Client: The target is the HK97 gp10 family phage protein from Nocardiopsis.

Target sequence: MMSLEEQNEILQSIVDLVLRENRDEGWTDVKIRFSGLVSVSSLRAEKTRADGSTELVPLPPDVGVLYNKLRTGMHQRGKGTWYNAWTVVEPTGVSETDFEYDVPPVFQNPIGPRSFYEDMHYFPRLVDEIPEWLMQKLREARLMGRGKQD

Starting minibinder: MKILDKPYSIEELKELYRENFPTSESDEEIEEKVKEMLKSSIYQIEPIELRIYYFIDENGDIIFLNVPVKKQ

Here is the predicted structure of the unmutated complex.
Amino acid sequence: MMSLEEQNEILQSIVDLVLRENRDEGWTDVKIRFSGLVSVSSLRAEKTRADGSTELVPLPPDVGVLYNKLRTGMHQRGKGTWYNAWTVVEPTGVSETDFEYDVPPVFQNPIGPRSFYEDMHYFPRLVDEIPEWLMQKLREARLMGRGKQD
Amino acid sequence: MKILDKPYSIEELKELYRENFPTSESDEEIEEKVKEMLKSSIYQIEPIELRIYYFIDENGDIIFLNVPVKKQ
């Protein structure tokens, strides 16, 4: 498992990229969500302006690569890894990240159940660490495999 | 041992897209996204050796599709 020091180094790299890409004035925070599985993931960032309005901001794809490295490194034997990370970055460089291990990954479009099955292969969980929503995805993936391959 | 970093073809990326996204999109709609993915990709060596394809979807999210690098 990746050390806390290595985790913080990756998080700092994410923050540095956000600050580099958002050098304009007049914003109070950038909120980032990374959600994913080993084969498929999504990244979204929104900037909050001083007047309270929000707008999508482009981030370099390298930010998604860094979150994926973090997700891989934070896996725990028998307990899998997280599915969502939520980061808030302030113009000063102050940041906070929260990780969700048992909440489904946020995708705006449906994801095929085989993607969850593949993720379980890389980041296995003991049966009592599998939330019900994930058990349903895994069950669905198994039935599809039997119906199509035989 | 020799490791080849071979990008997917348009047809292989269409197949990859359909494997991850159950969708009613036409082949033409998918091909537009696949062409964006082909313009740029990221080669990652560690912790898992991957070719990473990405596109921006209709919601403004960057979508990543990770493909393990094939060995020959």
């Amino acid at each position: 498992m990746m050390s806390l020091e290595e985790q913080n180094e990756i998080l700092q790299s994410i923050v540095d990229l956000v600050l580099r890409e958002n050098r304009d004035e007049g914003w109070t925070d950038v909120k980032i969500r990374f959600s994913g599985l080993v084969s498929v993931s999504s990244l979204r960032a929104e900037k909050t302006r001083a007047d309270g309005s929000t707008e999508l901001v482009p981030l370099p794809p390298d930010v998604g690569v860094l979150y994926n490295k973090l997700r891989t490194g934070m896996h725990q034997r028998g307990k899998g890894t997280w599915y969502n990370a939520w980061t808030v970055v302030e113009p000063t460089g102050v940041s906070e990240t929260d990780f969700e291990y048992d909440v489904p990954p946020v995708f705006q479009n449906p994801i095929g159940p085989r993607s969850f099955y593949e993720d379980m292969h890389y980041f296995p969980r003991l049966v009592d660490e599998i939330p019900e929503w994930l058990m349903q995805k895994l069950r669905e993936a198994r039935l599809m495999g039997r119906g199509k391959q035989d | 041992m020799k490791i080849l970093d071979k990008p997917y073809s348009i047809e292989e990326l269409k197949e990859l897209y359909r494997e991850n996204f159950p969708t009613s999109e036409s082949d033409e709609e998918i091909e537009e996204k696949v062409k964006e993915m082909l313009k740029s990709s990221i080669y990652q060596i560690e912790p898992i050796e991957l070719r990473i394809y990405y596109f921006i979807d209709e919601n403004g999210d960057i979508i990543f599709l990770n493909v393990p690098v094939k060995k020959q």

Consultant: All structures and outcomes here are computed, and none has been checked by experiment.

Client: What does P47I do? Binder loop residue P47 rests against target K69 and T72.

Consultant: It is expected to reduce affinity. Isoleucine touches target T72 and G73 but leaves K69, as does binder Q44. Proline's rigidity may help position this loop.

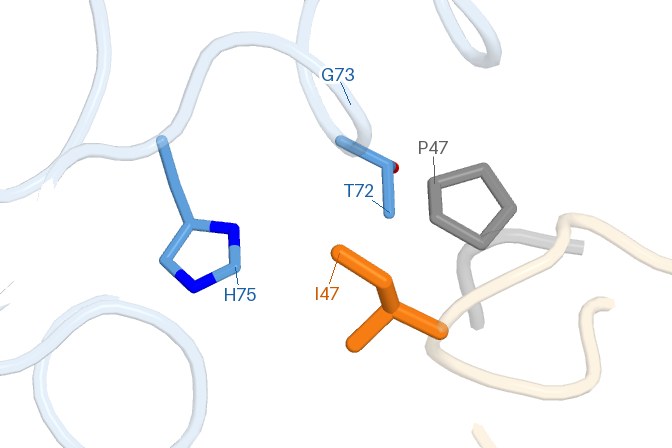
P47I near target T72, G73 and H75, with the old side chain gray (overlaid on the new pose), the new one orange and target residues blue. These views use one predicted model apiece and draw its polar contacts as dashes; the text follows the consensus of the predictions, so the two can differ.

Client: And D61E/F64I? On the binder's third strand, D61 forms salt bridges with target R33 and R44, while F64 contacts target L43, P61 and G64.

Consultant: The predicted effect is negative. Glutamate keeps both bridges and reaches target Q108, but isoleucine loses L43 and P61. Reduced hydrophobic coverage is plausibly the cost, though neither substitution is isolated.

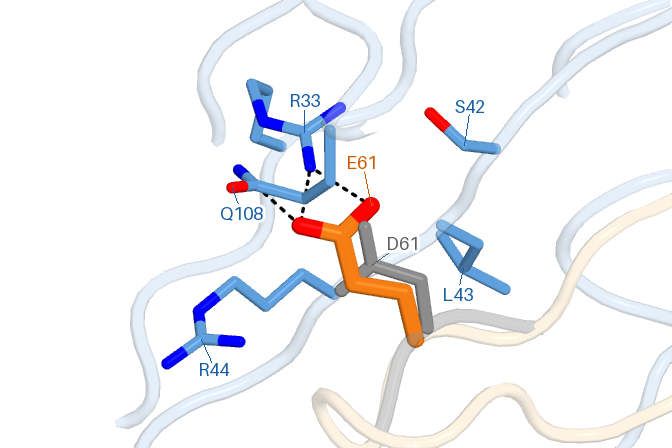
D61E with target R33, R44 and Q108.

Client: What about P22I/N59Q, both in loops? P22 lies against target P110, I111 and G112; N59 touches target Q108 and has a backbone hydrogen bond to R44.

Consultant: This mutant is predicted to stabilize the complex and becomes the parent sequence. Both positions keep their contacts, and I22 adds a backbone hydrogen bond to target P110. Proline lacks the amide hydrogen for that, which suggests a reason, although Q59 may contribute.

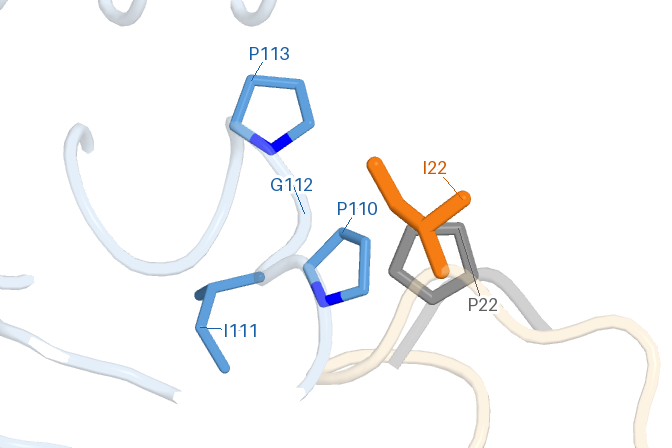
P22I beside target P110, I111 and G112.

Client: How does D57E/F64R fare? D57 grazes target Q108 and N109, and F64 covers the patch around target L43 and P61.

Consultant: It is expected to reduce affinity sharply. E57 has no lasting contact. R64 hydrogen bonds to the target's G64 backbone but gives up L43 and P61, and binder I42 and I52 lose target V65. A charge probably suits this greasy patch poorly.

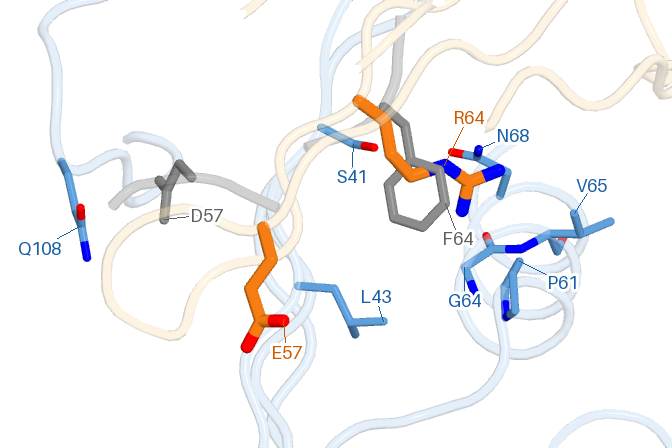
D57E/F64R with target L43, P61, G64 and Q108.

Client: And Q44K? Q44, on the first strand, leans on target K69.

Consultant: That is predicted to destabilize the complex. Lysine finds no steady partner, and binder I42 loses target P61 and V65. Repulsion from K69 could be responsible.

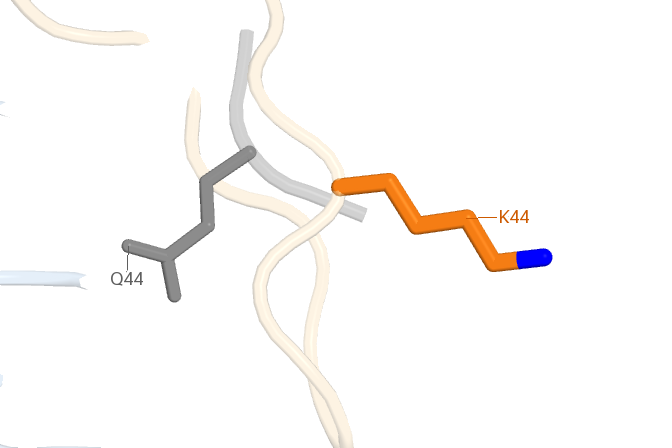
Q44K with the old binder overlaid on the new pose and no target residue close enough to draw.

Client: What of E46Q/G60R? E46 only brushes target K69, as G60 does target R44 and L56.

Consultant: The predicted effect is negative. Q46 stays marginal, and R60 settles against target L56. The contacts offer no clear explanation.

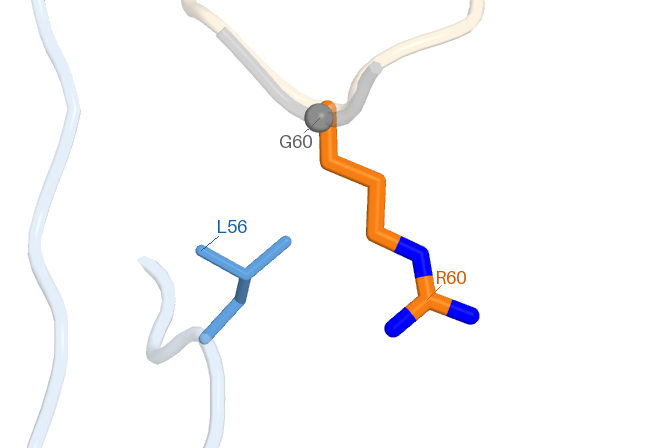
G60R next to target L56.

Client: Suppose Q44R replaces the glutamine touching target K69?

Consultant: Affinity is expected to fall. Like lysine, arginine makes no persistent contact, suggesting that positive charge is unwelcome here.

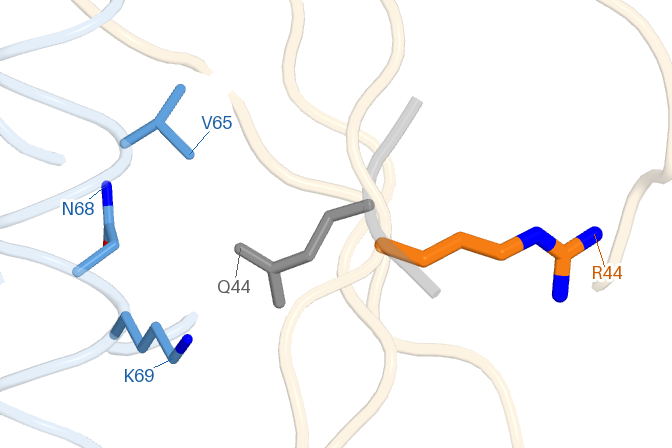
Q44R with target V65, N68 and K69.

Client: And Q59T/D61F? Q59 contacts target R44 and Q108, and D61 pairs with target R33 and R44.

Consultant: This pair is predicted to destabilize the complex. T59 loses its contacts and just skims target L56. F61 lies against R44 but cannot form salt bridges. Either loss could matter.

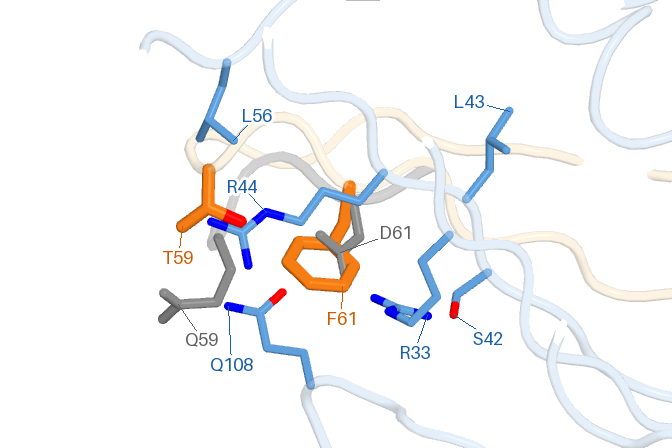
Q59T/D61F among target R33, R44, L56 and Q108.

Client: What happens with D61N/F64H, at the arginine-binding aspartate and the ring covering target L43, P61 and G64?

Consultant: The predicted effect is negative. N61 trades salt bridges for neutral hydrogen bonds. H64 keeps target L43 and hydrogen bonds to S41, but leaves P61 and G64. Less charge attraction and less hydrophobic cover may both count.

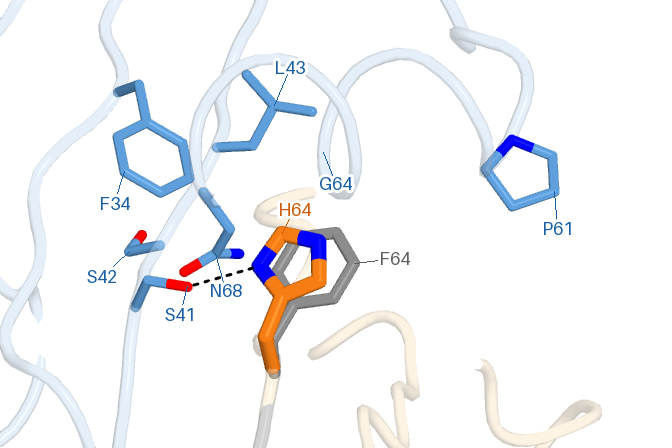
F64H with target S41, L43, P61 and G64.

Client: How about F21L/Q44E/I62W? F21 sits on target V40 and I111, Q44 on target K69, and I62 pairs backbones with target L43.

Consultant: Together they are expected to reduce affinity. W62 keeps the pairing and reaches target L59 and P61, but L21 and E44 make only glancing contacts. Losing the ring at 21 may hurt, and opposite charge evidently does not secure K69.

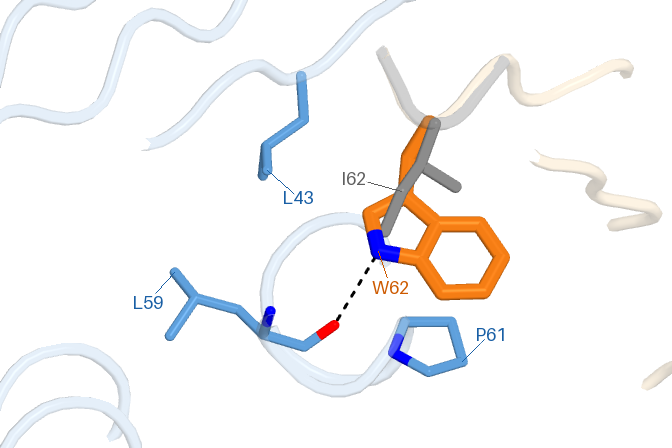
I62W near target L43, L59 and P61.

Client: And I42K? This first-strand isoleucine contacts target P61 and V65.

Consultant: Predicted affinity is essentially unchanged, so the parent sequence stays. Lysine keeps V65 and exchanges P61 for a salt bridge with target D62, perhaps an even trade.

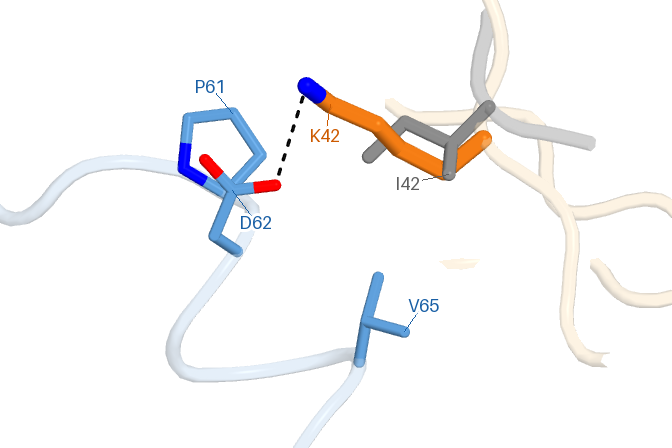
I42K with target P61, D62 and V65.

Client: What does I22G/Q44P/Q59D give? The old residues touch target P110 through G112, K69, and R44 and Q108, respectively.

Consultant: The predicted effect is strongly negative, and no reliable binding arrangement emerges. Glycine removes a side chain and proline can disrupt a strand, but those explanations are conjecture.

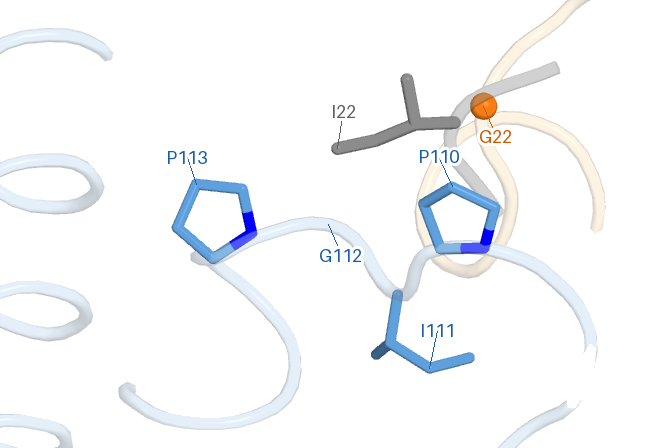
I22G with target P110, I111 and G112.

Client: And E19Q/I22L/Y54Q? Helix residue E19 grazes target S115, I22 holds the target's P110 loop, and second-strand Y54 touches target P61.

Consultant: These are predicted to destabilize the complex severely. All three keep their contacts, and L22 adds target P113, yet binder Q44 loses target K69, while P47 and I48 lose target T72. Removing the tyrosine ring might shift the sheet, but the cause is unclear.

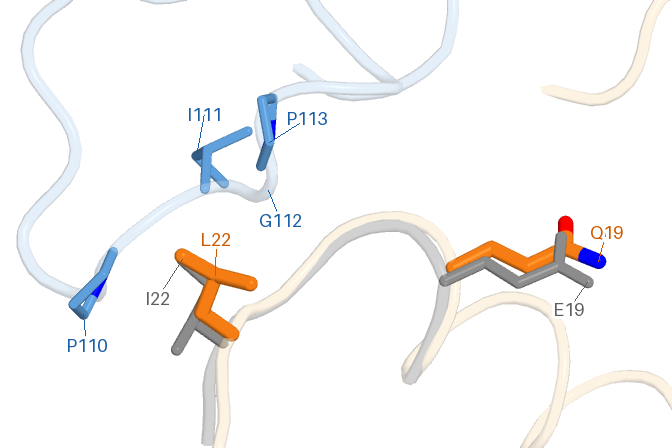
E19Q/I22L with target P110 through P113.

Client: What about E46K/Q59W/N66T? E46 brushes target K69, Q59 contacts target R44 and Q108, and third-strand N66 hydrogen bonds to target V38 and S39.

Consultant: The predicted effect is about neutral, and none is retained. K46 remains peripheral, W59 adds target N109, and T66 keeps only the S39 backbone pairing. Gains and losses may cancel.

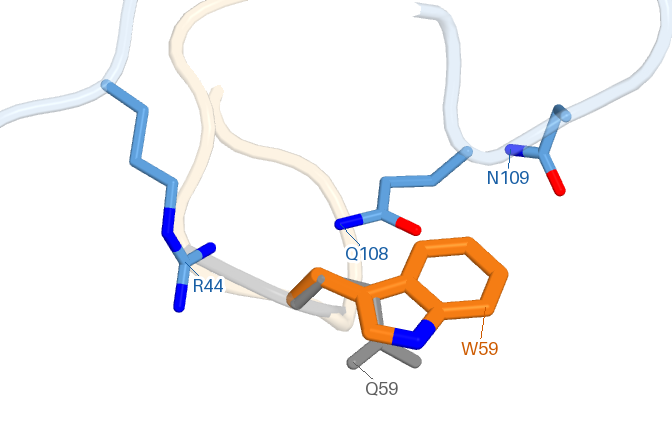
Q59W beside target R44, Q108 and N109.

Client: And L50Q? This second-strand leucine hardly reaches target N68.

Consultant: It is expected to enhance affinity and joins the parent sequence. Glutamine hydrogen bonds to the target's V38 backbone, although binder N66 loses its own bond there and Q44 leaves target K69. An amide probably suits this polar spot better than leucine.

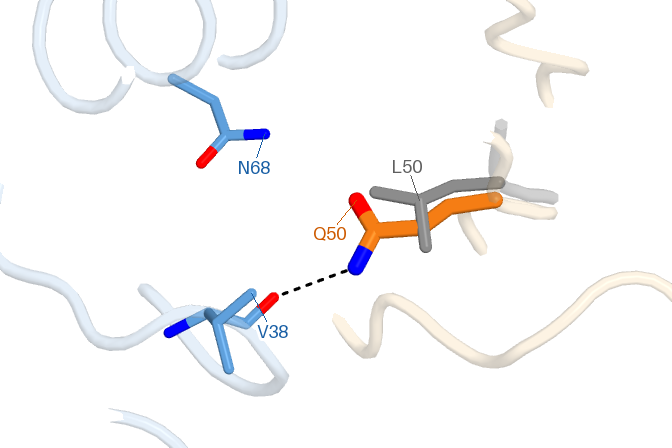
L50Q with target V38 and N68.

Client: What follows from L16V/I45N/I52F? L16 and I45 have no regular target contact, and second-strand I52 skims target V65.

Consultant: The predicted effect is positive, and all three enter the parent sequence. V16 and N45 remain out of contact, while F52 lies against target V65 and N68. The larger ring likely fills space along that helix, though it cannot take sole credit.

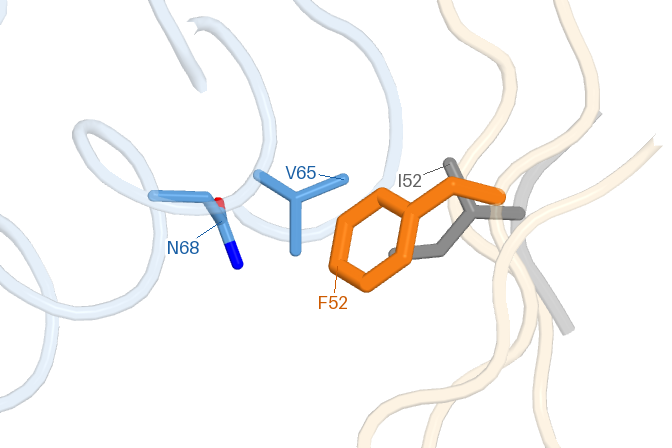
I52F against target V65 and N68.

Client: And F21S/I42M/N66V? F21 touches target V40, N109 and I111; I42 touches target P61, D62 and V65; N66 again bonds to target V38 and S39.

Consultant: A large drop in affinity is expected. S21 loses the ring's contacts, M42 keeps only V65, and V66 loses V38. Binder N20 and Q50 also lose hydrogen bonds to target S39 and V38. Several anchors probably weaken together.

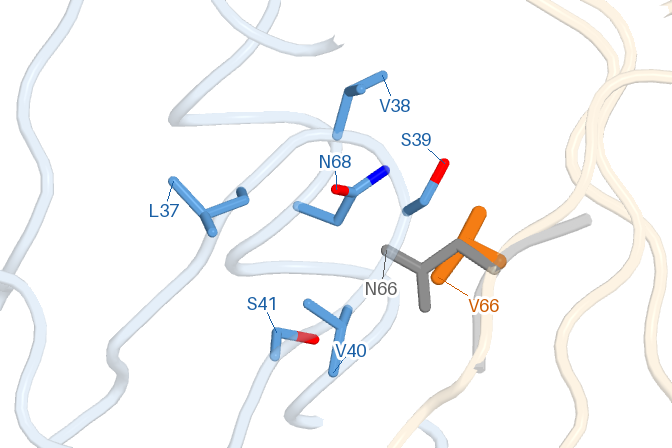
N66V with target V38, S39 and V40.

Client: Which design is best overall?

Consultant: The one carrying L16V/P22I/I45N/L50Q/I52F/N59Q. It is predicted to bind far better than the start, with a confidently modelled interface.

Final sequence: MKILDKPYSIEELKEVYRENFITSESDEEIEEKVKEMLKSSIYQNEPIEQRFYYFIDEQGDIIFLNVPVKKQ

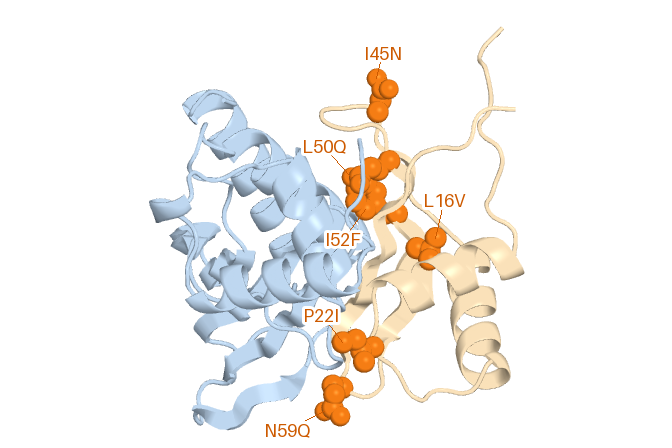
The final complex, with the target pale blue, the binder pale orange and side chains differing from the start as orange spheres.

Client: What does this target want from a binder?

Consultant: The predictions favor a strand whose positions 62, 64 and 66 pair backbones with target L43, S41 and S39. Alongside, they favor an acidic residue at binder 61 facing target R33 and R44, and phenylalanine at binder 64 over target P61 and G64.

Against the target helix spanning P61 to T72, the preferred binder has aromatic F52 and Y54, neutral Q44, rigid P47 and hydrophobic I48, with isoleucine or lysine at 42. Binder Q50 supplies an amide to target V38 and N68. At the target's N109 to G112 loop, the models favor N20's hydrogen bonding, F21's ring and a hydrophobic residue at 22 with a free backbone amide hydrogen.

The predictions argue against positive charge at binder 44 and isoleucine at 47. They also discourage removing the charge at 61 or the rings at 21, 54 and 64, though that evidence comes only from combined substitutions.